The target is lipoprotein LpqH, from Mycobacteriaceae.

Target sequence: MPPGTAQVTINDHALPETHAVKCVPMGSLTAVTTGDSAVGTNAFVSNESALTAKSVNISNLGGFTGSFADGLQGAAGVTLQGYTYTIRGRAEGFDTDNASLRAVGTFTIKVAC

Starting minibinder sequence: SKEEYKRKILKYLRQMEEFARESKERPLIRFVRLIIRAIIKELEDEDTSESTLEPVHNLAKQIFRLIRRIVARLRRRRRRRRRRRRR

Computed backbone of the complex, before any changes:
């Protein structure tokens, strides 16, 4: 993938490719964001010992809003090939248009930093 | 401005720390402290910029919202357990 490109899949529905990508290194953690705070994702990934995901937030993508937080809710794994992170897992959340409907959302976030 | 983003970010960090501590849930407190440490490191970087701080601000906001939801869920679970125990 070209740097600055992201591909996000929510509940097996691939979303359009985006170039609204920010990767911010913060020591052993990297903040990876796609889109914006209203419609997008953000994730914290750690390489302190092994490559792990600490959090993923999904805002209004594929009709889903939800989160993974390591040790608290959901599950996620992360791999890195070249400059491309692949962050894949399950988040707990809700249908964005119907917040009383709790849901689990699967996600795959590919981001070339 | 860069200083405006820093101020907003610090406010979220303070709020998330207070919320986590009030919950008394150790795993949540540990999670929040890890997030705060990482973000503070970026705020202390003299070379940071507004374009870098904008996504950091969005990250802090979304994490605080997540913490609020987790704490609310844990409080509902606690109340249900107390009602079932009969005193």
């Amino acid at each position: 993938m070209p740097p600055g490109t992201a591909q996000v899949t929510i509940n097996d529905h691939a979303l359009p490719e985006t170039h609204a990508v920010k990767c911010v290194p913060m020591g052993s953690l990297t903040a990876v964001t796609t889109g914006d705070s209203a419609v997008g994702t953000n994730a914290f990934v750690s390489n302190e010992s092994a490559l792990t995901a600490k959090s993923v937030n999904i805002s209004n993508l594929g009709g889903f809003t939800g989160s993974f937080a390591d040790g608290l809710q959901g599950a996620a794994g992360v791999t890195l090939q070249g400059y491309t992170y692949t962050i894949r897992g399950r988040a707990e959340g809700f249908d964005t248009d119907n917040a009383s409907l709790r849901a689990v959302g699967t996600f795959t976030i590919k981001v070339a930093c | 401005s860069k200083e405006e983003y820093k101020r907003k970010i610090l406010k979220y960090l303070r709020q998330m720390e207070e919320f986590a501590r009030e919950s008394k849930e150790r795993p949540l407190i540990r999670f929040v402290r890890l997030i705060i440490r990482a973000i503070i490191k970026e705020l202390e970087d003299e070379d940071t910029s507004e374009s870098t701080l904008e996504p950091v601000h969005n990250l802090a906001k979304q994490i605080f919202r997540l913490i609020r939801r987790i704490v609310a869920r844990l409080r509902r679970r606690r109340r249900r357990r107390r009602r079932r125990r009969r005193r």

Every effect reported here rests on how a computer model rates the interface, so structures and outcomes alike are predicted rather than measured.

## Variant 1: A38V

How would you describe the impact of A38V on binding?

Prediction: Negative, most likely. Ala38, on the binder's second helix, nestles against the target's Met26, Leu29 and Phe44. Valine keeps Met26 and Leu29 but loses Phe44, and contacts from the binder's third helix to target Ser37 and Asn42 also drop away. The branched side chain may be too bulky to let the helices settle. The starting design remains the incumbent.

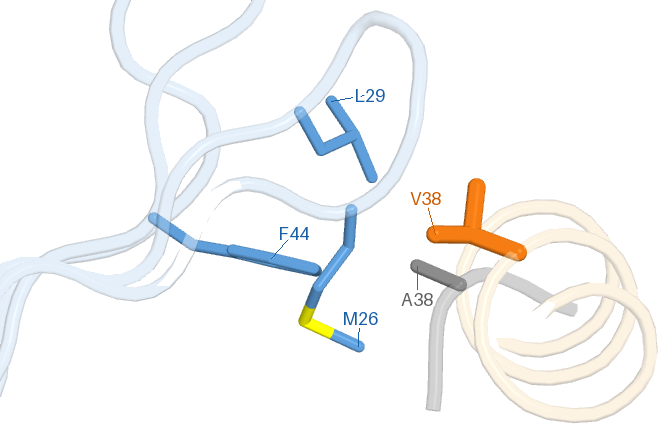
A38V beside target Met26, Leu29 and Phe44, with the old side chain in gray, the new one in orange and target residues in blue. These views use one predicted model apiece and draw its polar contacts as dashes; the text follows the consensus of the predictions, so the two can differ.

## Variant 2: V56A

Does the V56A substitution tend to improve or spoil binding to the target?

Prediction: It tends to spoil it, in the model. Val56, on binder helix 3, rests against target Met26, whereas alanine makes no lasting contact. The binder's Thr52 and Leu59 also lose touch with target Val24 and Asn42, respectively. Trimming valine probably removes nonpolar support for this stretch of helix, and Val56 stays.

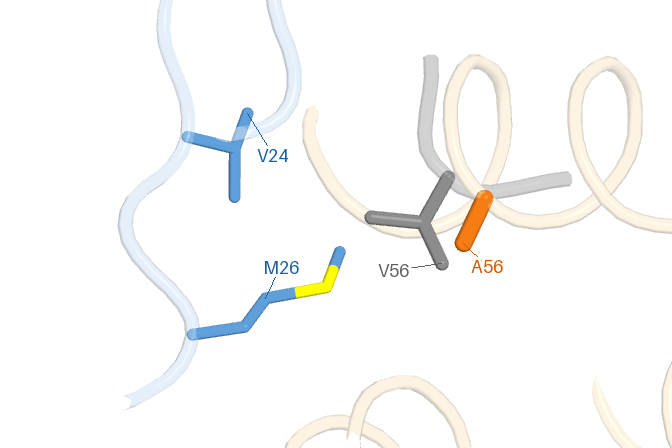
V56A with target Val24 and Met26.

## Variant 3: I70L

Would you expect I70L to destabilise the binder–target complex?

Prediction: No, complex stability likely stays about the same. Ile70, on binder helix 3, lies against target Leu72. Leucine preserves that contact and also reaches target Gln73, while binder Ala38 loses target Met26. The two side chains are nonpolar and equal in size, which may explain why either serves. The incumbent is unchanged.

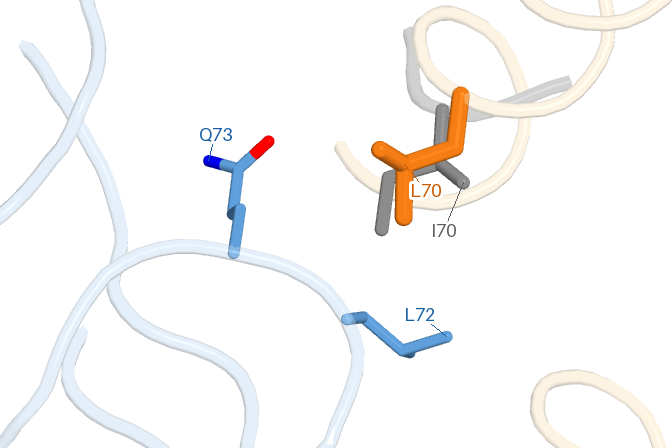
I70L with target Leu72 and Gln73.

## Variant 4: R69Q

What is the expected binding outcome of R69Q relative to the incumbent?

Prediction: Likely comparable. Arg69, on binder helix 3, forms a hydrogen bond with target Ser67. The shorter glutamine finds no regular partner, although binder Gln62 gains a hydrogen bond to target Asn42. Either the new bond compensates or the old one is worth little, as is common where water competes for polar groups. Arg69 is retained.

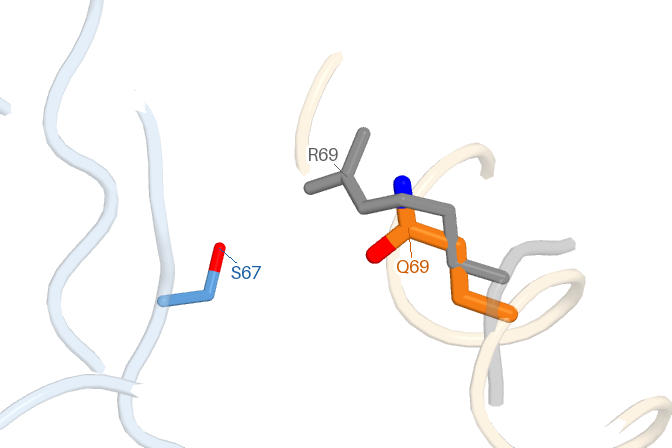
R69Q with target Ser67.

## Variant 5: F31V

Can the F31V variant out-bind the incumbent?

Prediction: No, it is expected to fall far short. Phe31, on binder helix 2, spreads its ring across the target's Ser55, Ala69 and Leu72. With valine, the model cannot place the binder reliably, so there are no new contacts to interpret. This suggests that the ring is an anchor, covering a surface that a short, branched side chain cannot span. Phe31 stays.

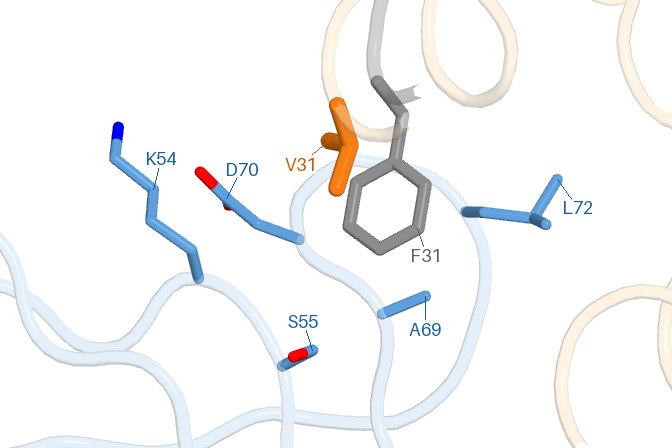
F31V with target Lys54, Ser55, Ala69, Asp70 and Leu72.

## Variant 6: T52L

Statement: T52L would impair recognition of the target. True?

Prediction: True, recognition would likely be impaired. Thr52, early in binder helix 3, touches target Val24. Leucine might seem a natural partner for valine, yet it makes no consistent target contact. Binder Pro55 picks up Val24 instead, while binder Asn58 and Gln62 lose target Ser37 and Asn57, respectively. Added hydrophobicity seems of little use when the shape does not fit, and the substitution is dropped.

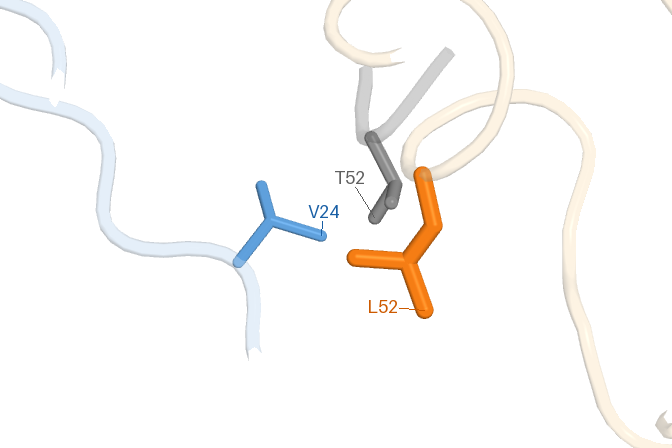
T52L with target Val24.

## Variant 7: L34F

How would you describe the effect of L34F on binding?

Prediction: Negative, most likely. Leu34, on binder helix 2, sits against the target's Leu29 and Lys54, and phenylalanine meets the same partners. Nearby, binder Ala38 loses target Met26, but that also happens with the neutral I70L, so the contacts do not explain the decline. The rigid ring may simply fit less well. The incumbent keeps Leu34.

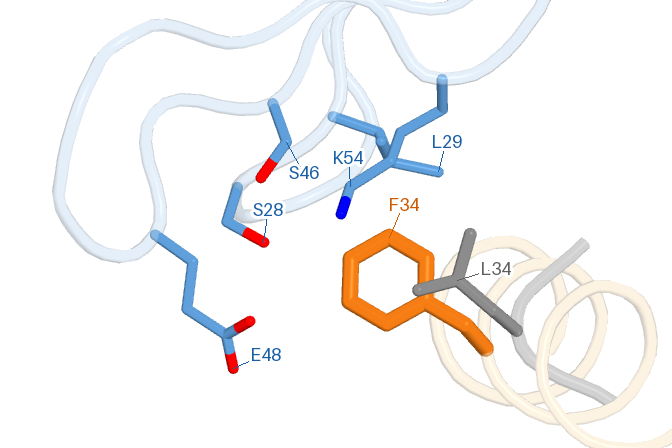
L34F with target Ser28, Leu29, Ser46, Glu48 and Lys54.

## Variant 8: P55F

Could you say whether P55F tends to improve or spoil binding?

Prediction: It tends to improve modelled binding, and by a wide margin. Pro55, on binder helix 3, touches only target Lys22. Phenylalanine extends across the target's Lys22, Val24, Ala31 and Thr33, a strand surface with plenty of nonpolar carbon for a ring to cover. Burying this patch is a plausible source of the gain, and removing proline may also steady the helix.

Other contacts adjust: binder Pro27 reaches target Leu72 and binder Gln62 hydrogen-bonds to target Asn42, while the binder's Phe31, Thr52 and Val56 give up target Ala69, Val24 and Met26, respectively. P55F is carried forward as the new incumbent.

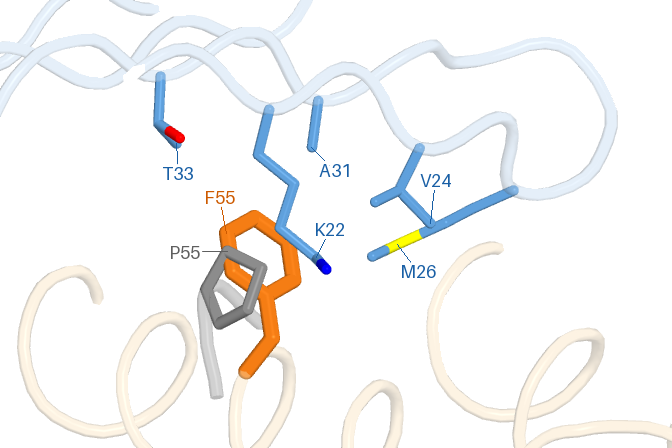
P55F with target Lys22, Val24, Met26, Ala31 and Thr33.

## Variant 9: I63G

Would you expect I63G to make the complex less stable?

Prediction: No, its stability is likely much the same. Ile63, on binder helix 3, leans on target Phe44, and glycine has no side chain to do so. Binder Leu59 loses Phe44 too, but binder Ile39 and Val56 now meet target Met26, and binder Phe31 regains target Ala69. Such repacking may offset the loss, or Ile63 may contribute little to begin with. The incumbent stands.

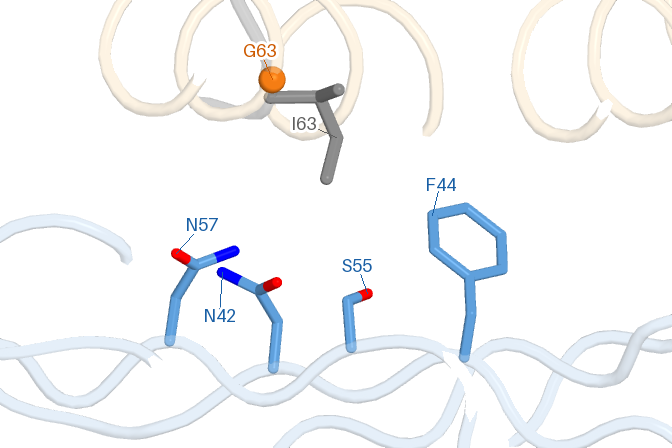
I63G with target Asn42, Phe44, Ser55 and Asn57.

## Variant 10: L59R

Relative to the incumbent, what binding outcome do you expect from L59R?

Prediction: Likely impaired, and severely. Leu59, on binder helix 3, lies against the target's Asn42 and Phe44. Arginine touches both and even adds a hydrogen bond to Asn42, but the binder shifts, losing contacts with target Leu72, Asn57 and Phe94. Fitting a long, charged side chain into the middle of the interface probably costs more than the bond repays. Leu59 stays.

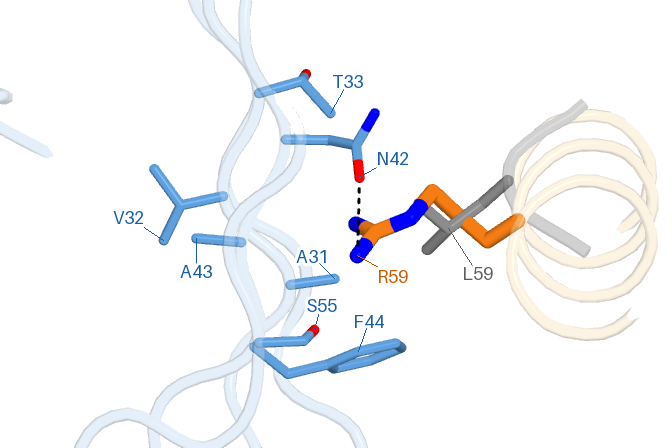
L59R amid target residues including Ala31, Thr33, Asn42 and Phe44.

## Variant 11: F55L

Can F55L bind more tightly than the incumbent?

Prediction: No, the model has them roughly tied. At binder position 55, leucine keeps the ring's contacts with target Lys22 and Thr33 but gives up Val24 and Ala31. Among other adjustments, binder Gln62 gains a hydrogen bond to the backbone of target Ser37. Taken with P55F, this suggests that a sizeable nonpolar residue suited to a helix is enough, aromatic or not. Phe55 remains in the incumbent.

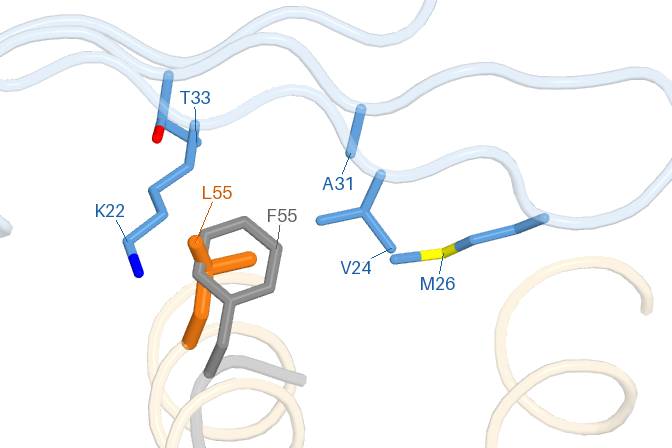
F55L with target Lys22, Val24, Met26, Ala31 and Thr33.

## Variant 12: L28A

Statement: L28A would weaken recognition of the target. True?

Prediction: Not true; computed recognition holds about steady. Leu28, on binder helix 2, contacts target Leu72, which alanine only grazes. Binder Phe31 meanwhile regains target Ala69. The binder's Pro27 and Phe31 also cover Leu72, perhaps making the larger side chain redundant. With no clear gain, the substitution is not adopted.

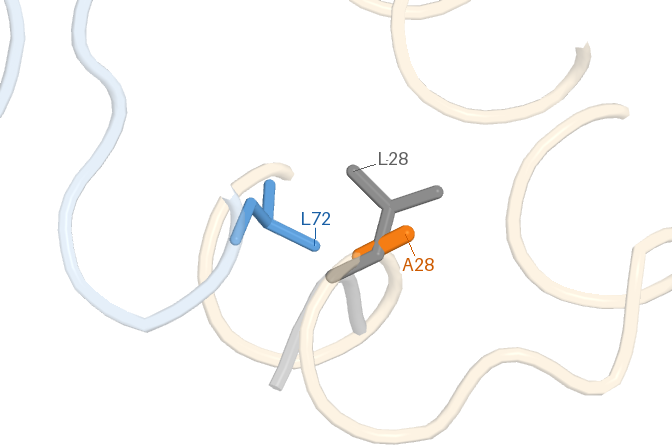
L28A with target Leu72.

## Variant 13: A72V

What impact would you say A72V has on binding?

Prediction: Negative, most likely. Neither alanine nor valine at this position on binder helix 3 keeps in contact with the target, so there is no direct explanation. Nearby, binder Ile70 loses target Gln73. Valine is less favorable in helices than alanine and might disturb this segment, though that is conjecture. Ala72 is retained.

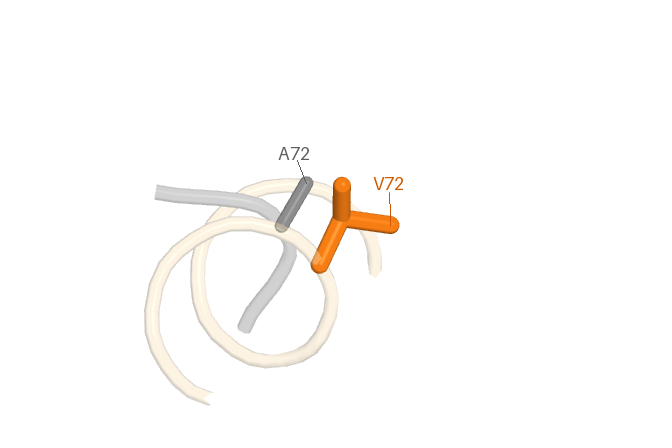
A72V, with no target residue near enough to be drawn.

## Variant 14: E42I

Is the E42I substitution more apt to improve or spoil binding?

Prediction: It is expected to spoil it badly. Glu42, on binder helix 2, only brushes the target's Pro25 and Met26 in the incumbent. Isoleucine presses against target Met26 and Phe44, but with the binder docked differently. A new hydrophobic side chain at the rim may favor an arrangement that suits it locally at the expense of the wider interface. Glu42 stays.

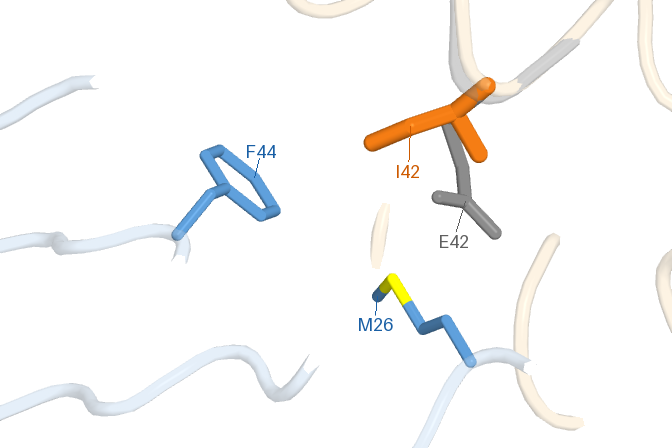
E42I with target Met26 and Phe44, the old binder superimposed on the new pose.

## Variant 15: L66M

Would you expect L66M to destabilise the complex?

Prediction: No, the complex is likely stabilised. Leu66, on binder helix 3, rests on the target's Asn57 and Ser67, and methionine keeps the same partners. Farther along the helix, binder Arg73 gains packing against target Gln73 and Glu92. The flexible, unbranched methionine may conform better to this polar strand surface and help the rest of the helix settle. L66M joins P55F in the incumbent.

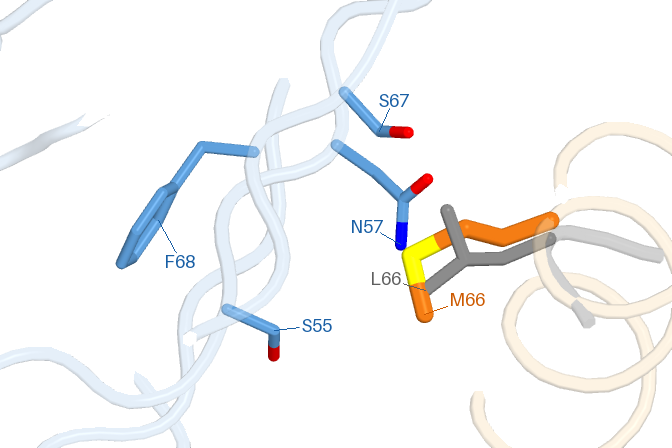
L66M with target Ser55, Asn57, Ser67 and Phe68.

## Variant 16: A38L

How is A38L expected to bind relative to the incumbent?

Prediction: Likely less well. In the incumbent, binder Ala38 touches target Leu29. Leucine adds target Met26, and binder Met66 gains target Ser55, but on helix 2 the binder's Phe31 and Leu34 lose target Leu72 and Lys54, respectively. Together with A38V, this points to a tight space where extra bulk disrupts packing elsewhere. Ala38 stays.

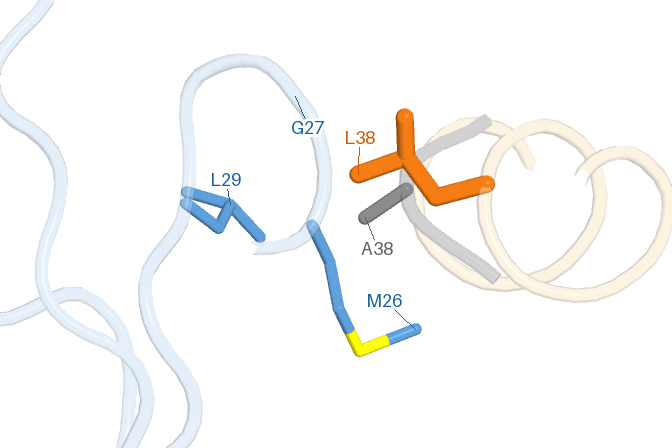
A38L with target Met26, Gly27 and Leu29.

## Variant 17: S51E

Can the S51E variant out-bind the incumbent?

Prediction: No, it likely ties. Ser51, near the start of binder helix 3, has no regular target partner, whereas glutamate forms a salt bridge with target Lys22. Charge pairs at an interface's edge often yield little, because both groups must give up water and freedom of movement, and that may apply here. The incumbent keeps Ser51.

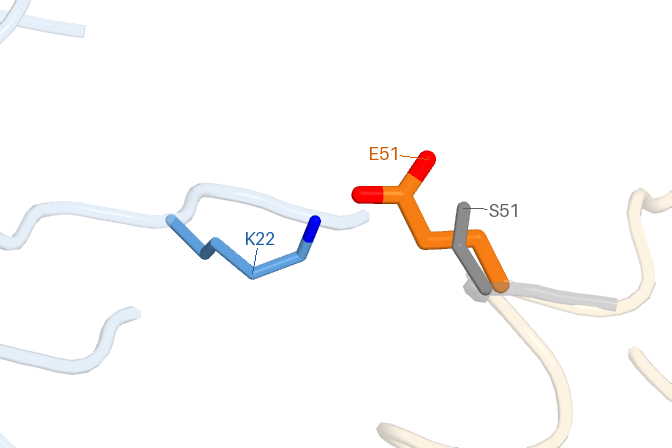
S51E with target Lys22.

## Variant 18: I63N

Statement: I63N would impair target recognition. True?

Prediction: Not true; recognition is expected to stay about level. Binder Ile63 lies against target Phe44, while asparagine only skims the target's Asn42, Phe44, Ser55 and Asn57. Elsewhere the binder gains contacts with target Ala69, Met26 and the Ser37 backbone, and its Pro27 loses target Leu72. Since glycine is also tolerated, hydrophobic packing from position 63 appears dispensable. The incumbent is unchanged.

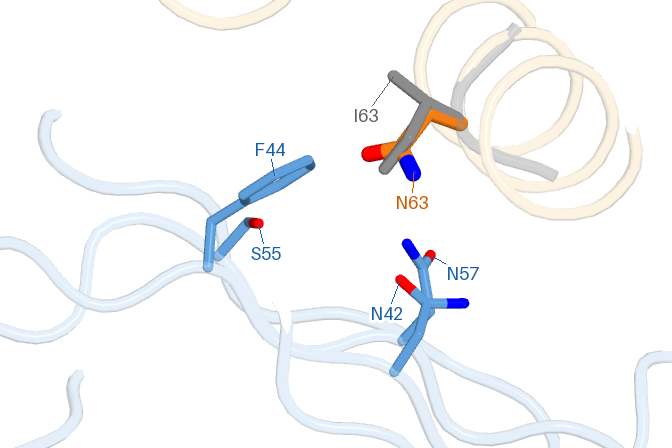
I63N with target Asn42, Phe44, Ser55 and Asn57.

## Variant 19: Q62S

How would you describe the impact of Q62S on binding?

Prediction: Negligible, most likely. Gln62, on binder helix 3, touches target Ser37 and hydrogen-bonds to target Asn42. Serine loses the Ser37 contact but preserves the bond to Asn42, so a small polar residue seems sufficient. The substitution is not carried forward.

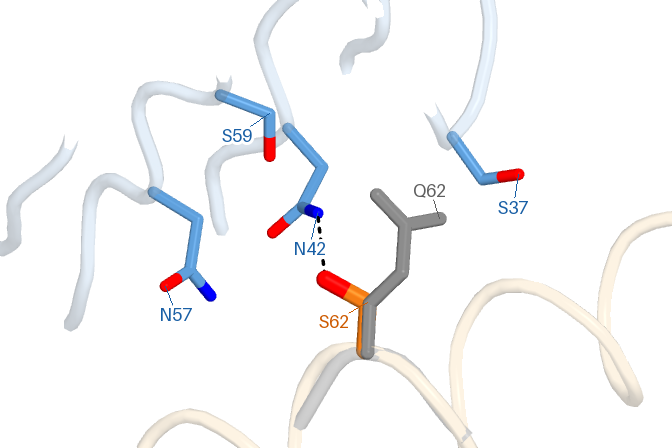
Q62S with target Ser37, Asn42, Asn57 and Ser59.

## The resulting design

The best design overall carries P55F and L66M. It is predicted to bind far better than the starting design, and its interface is modelled with confidence.

Final sequence: SKEEYKRKILKYLRQMEEFARESKERPLIRFVRLIIRAIIKELEDEDTSESTLEFVHNLAKQIFRMIRRIVARLRRRRRRRRRRRRR

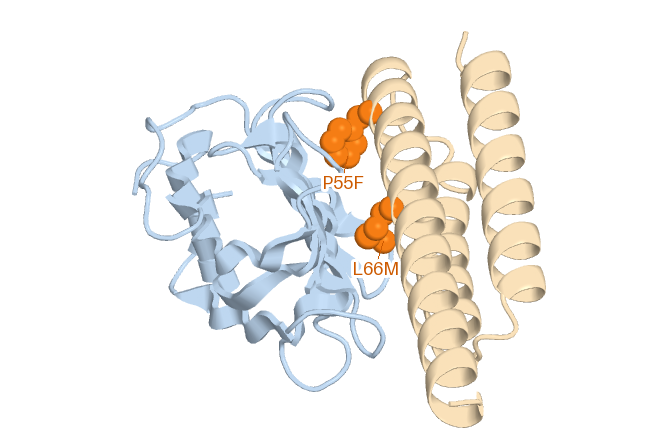
The whole final complex, with the target in pale blue, the binder in pale orange and the substituted Phe55 and Met66 side chains as orange spheres.

## What LpqH wants from a binder

The predictions favor two helices laying nonpolar side chains across the target's strands and adjoining loops. On binder helix 2, they favor the broad ring of Phe31 against target Ser55 and Leu72, leucine over phenylalanine at position 34, and a small alanine at 38 beside target Leu29.

On binder helix 3, they favor phenylalanine or leucine at position 55 over target Lys22 and Thr33, the uncharged Leu59 against target Asn42 and Phe44, and methionine at 66 over target Asn57 and Ser67. Binder positions 28, 51, 62, 63, 69 and 70 tolerate the substitutions tried without clear benefit.

The changes most strongly disfavored in the binder are shrinking Phe31 to valine, putting arginine at 59 and replacing Glu42 with isoleucine. The predictions also argue against enlarging Ala38 or putting valine at 72 and, at least in the starting design, against T52L and V56A. A new hydrogen bond, salt bridge or nonpolar contact does not by itself improve predicted binding, so judge each substitution by how the whole binder sits afterwards.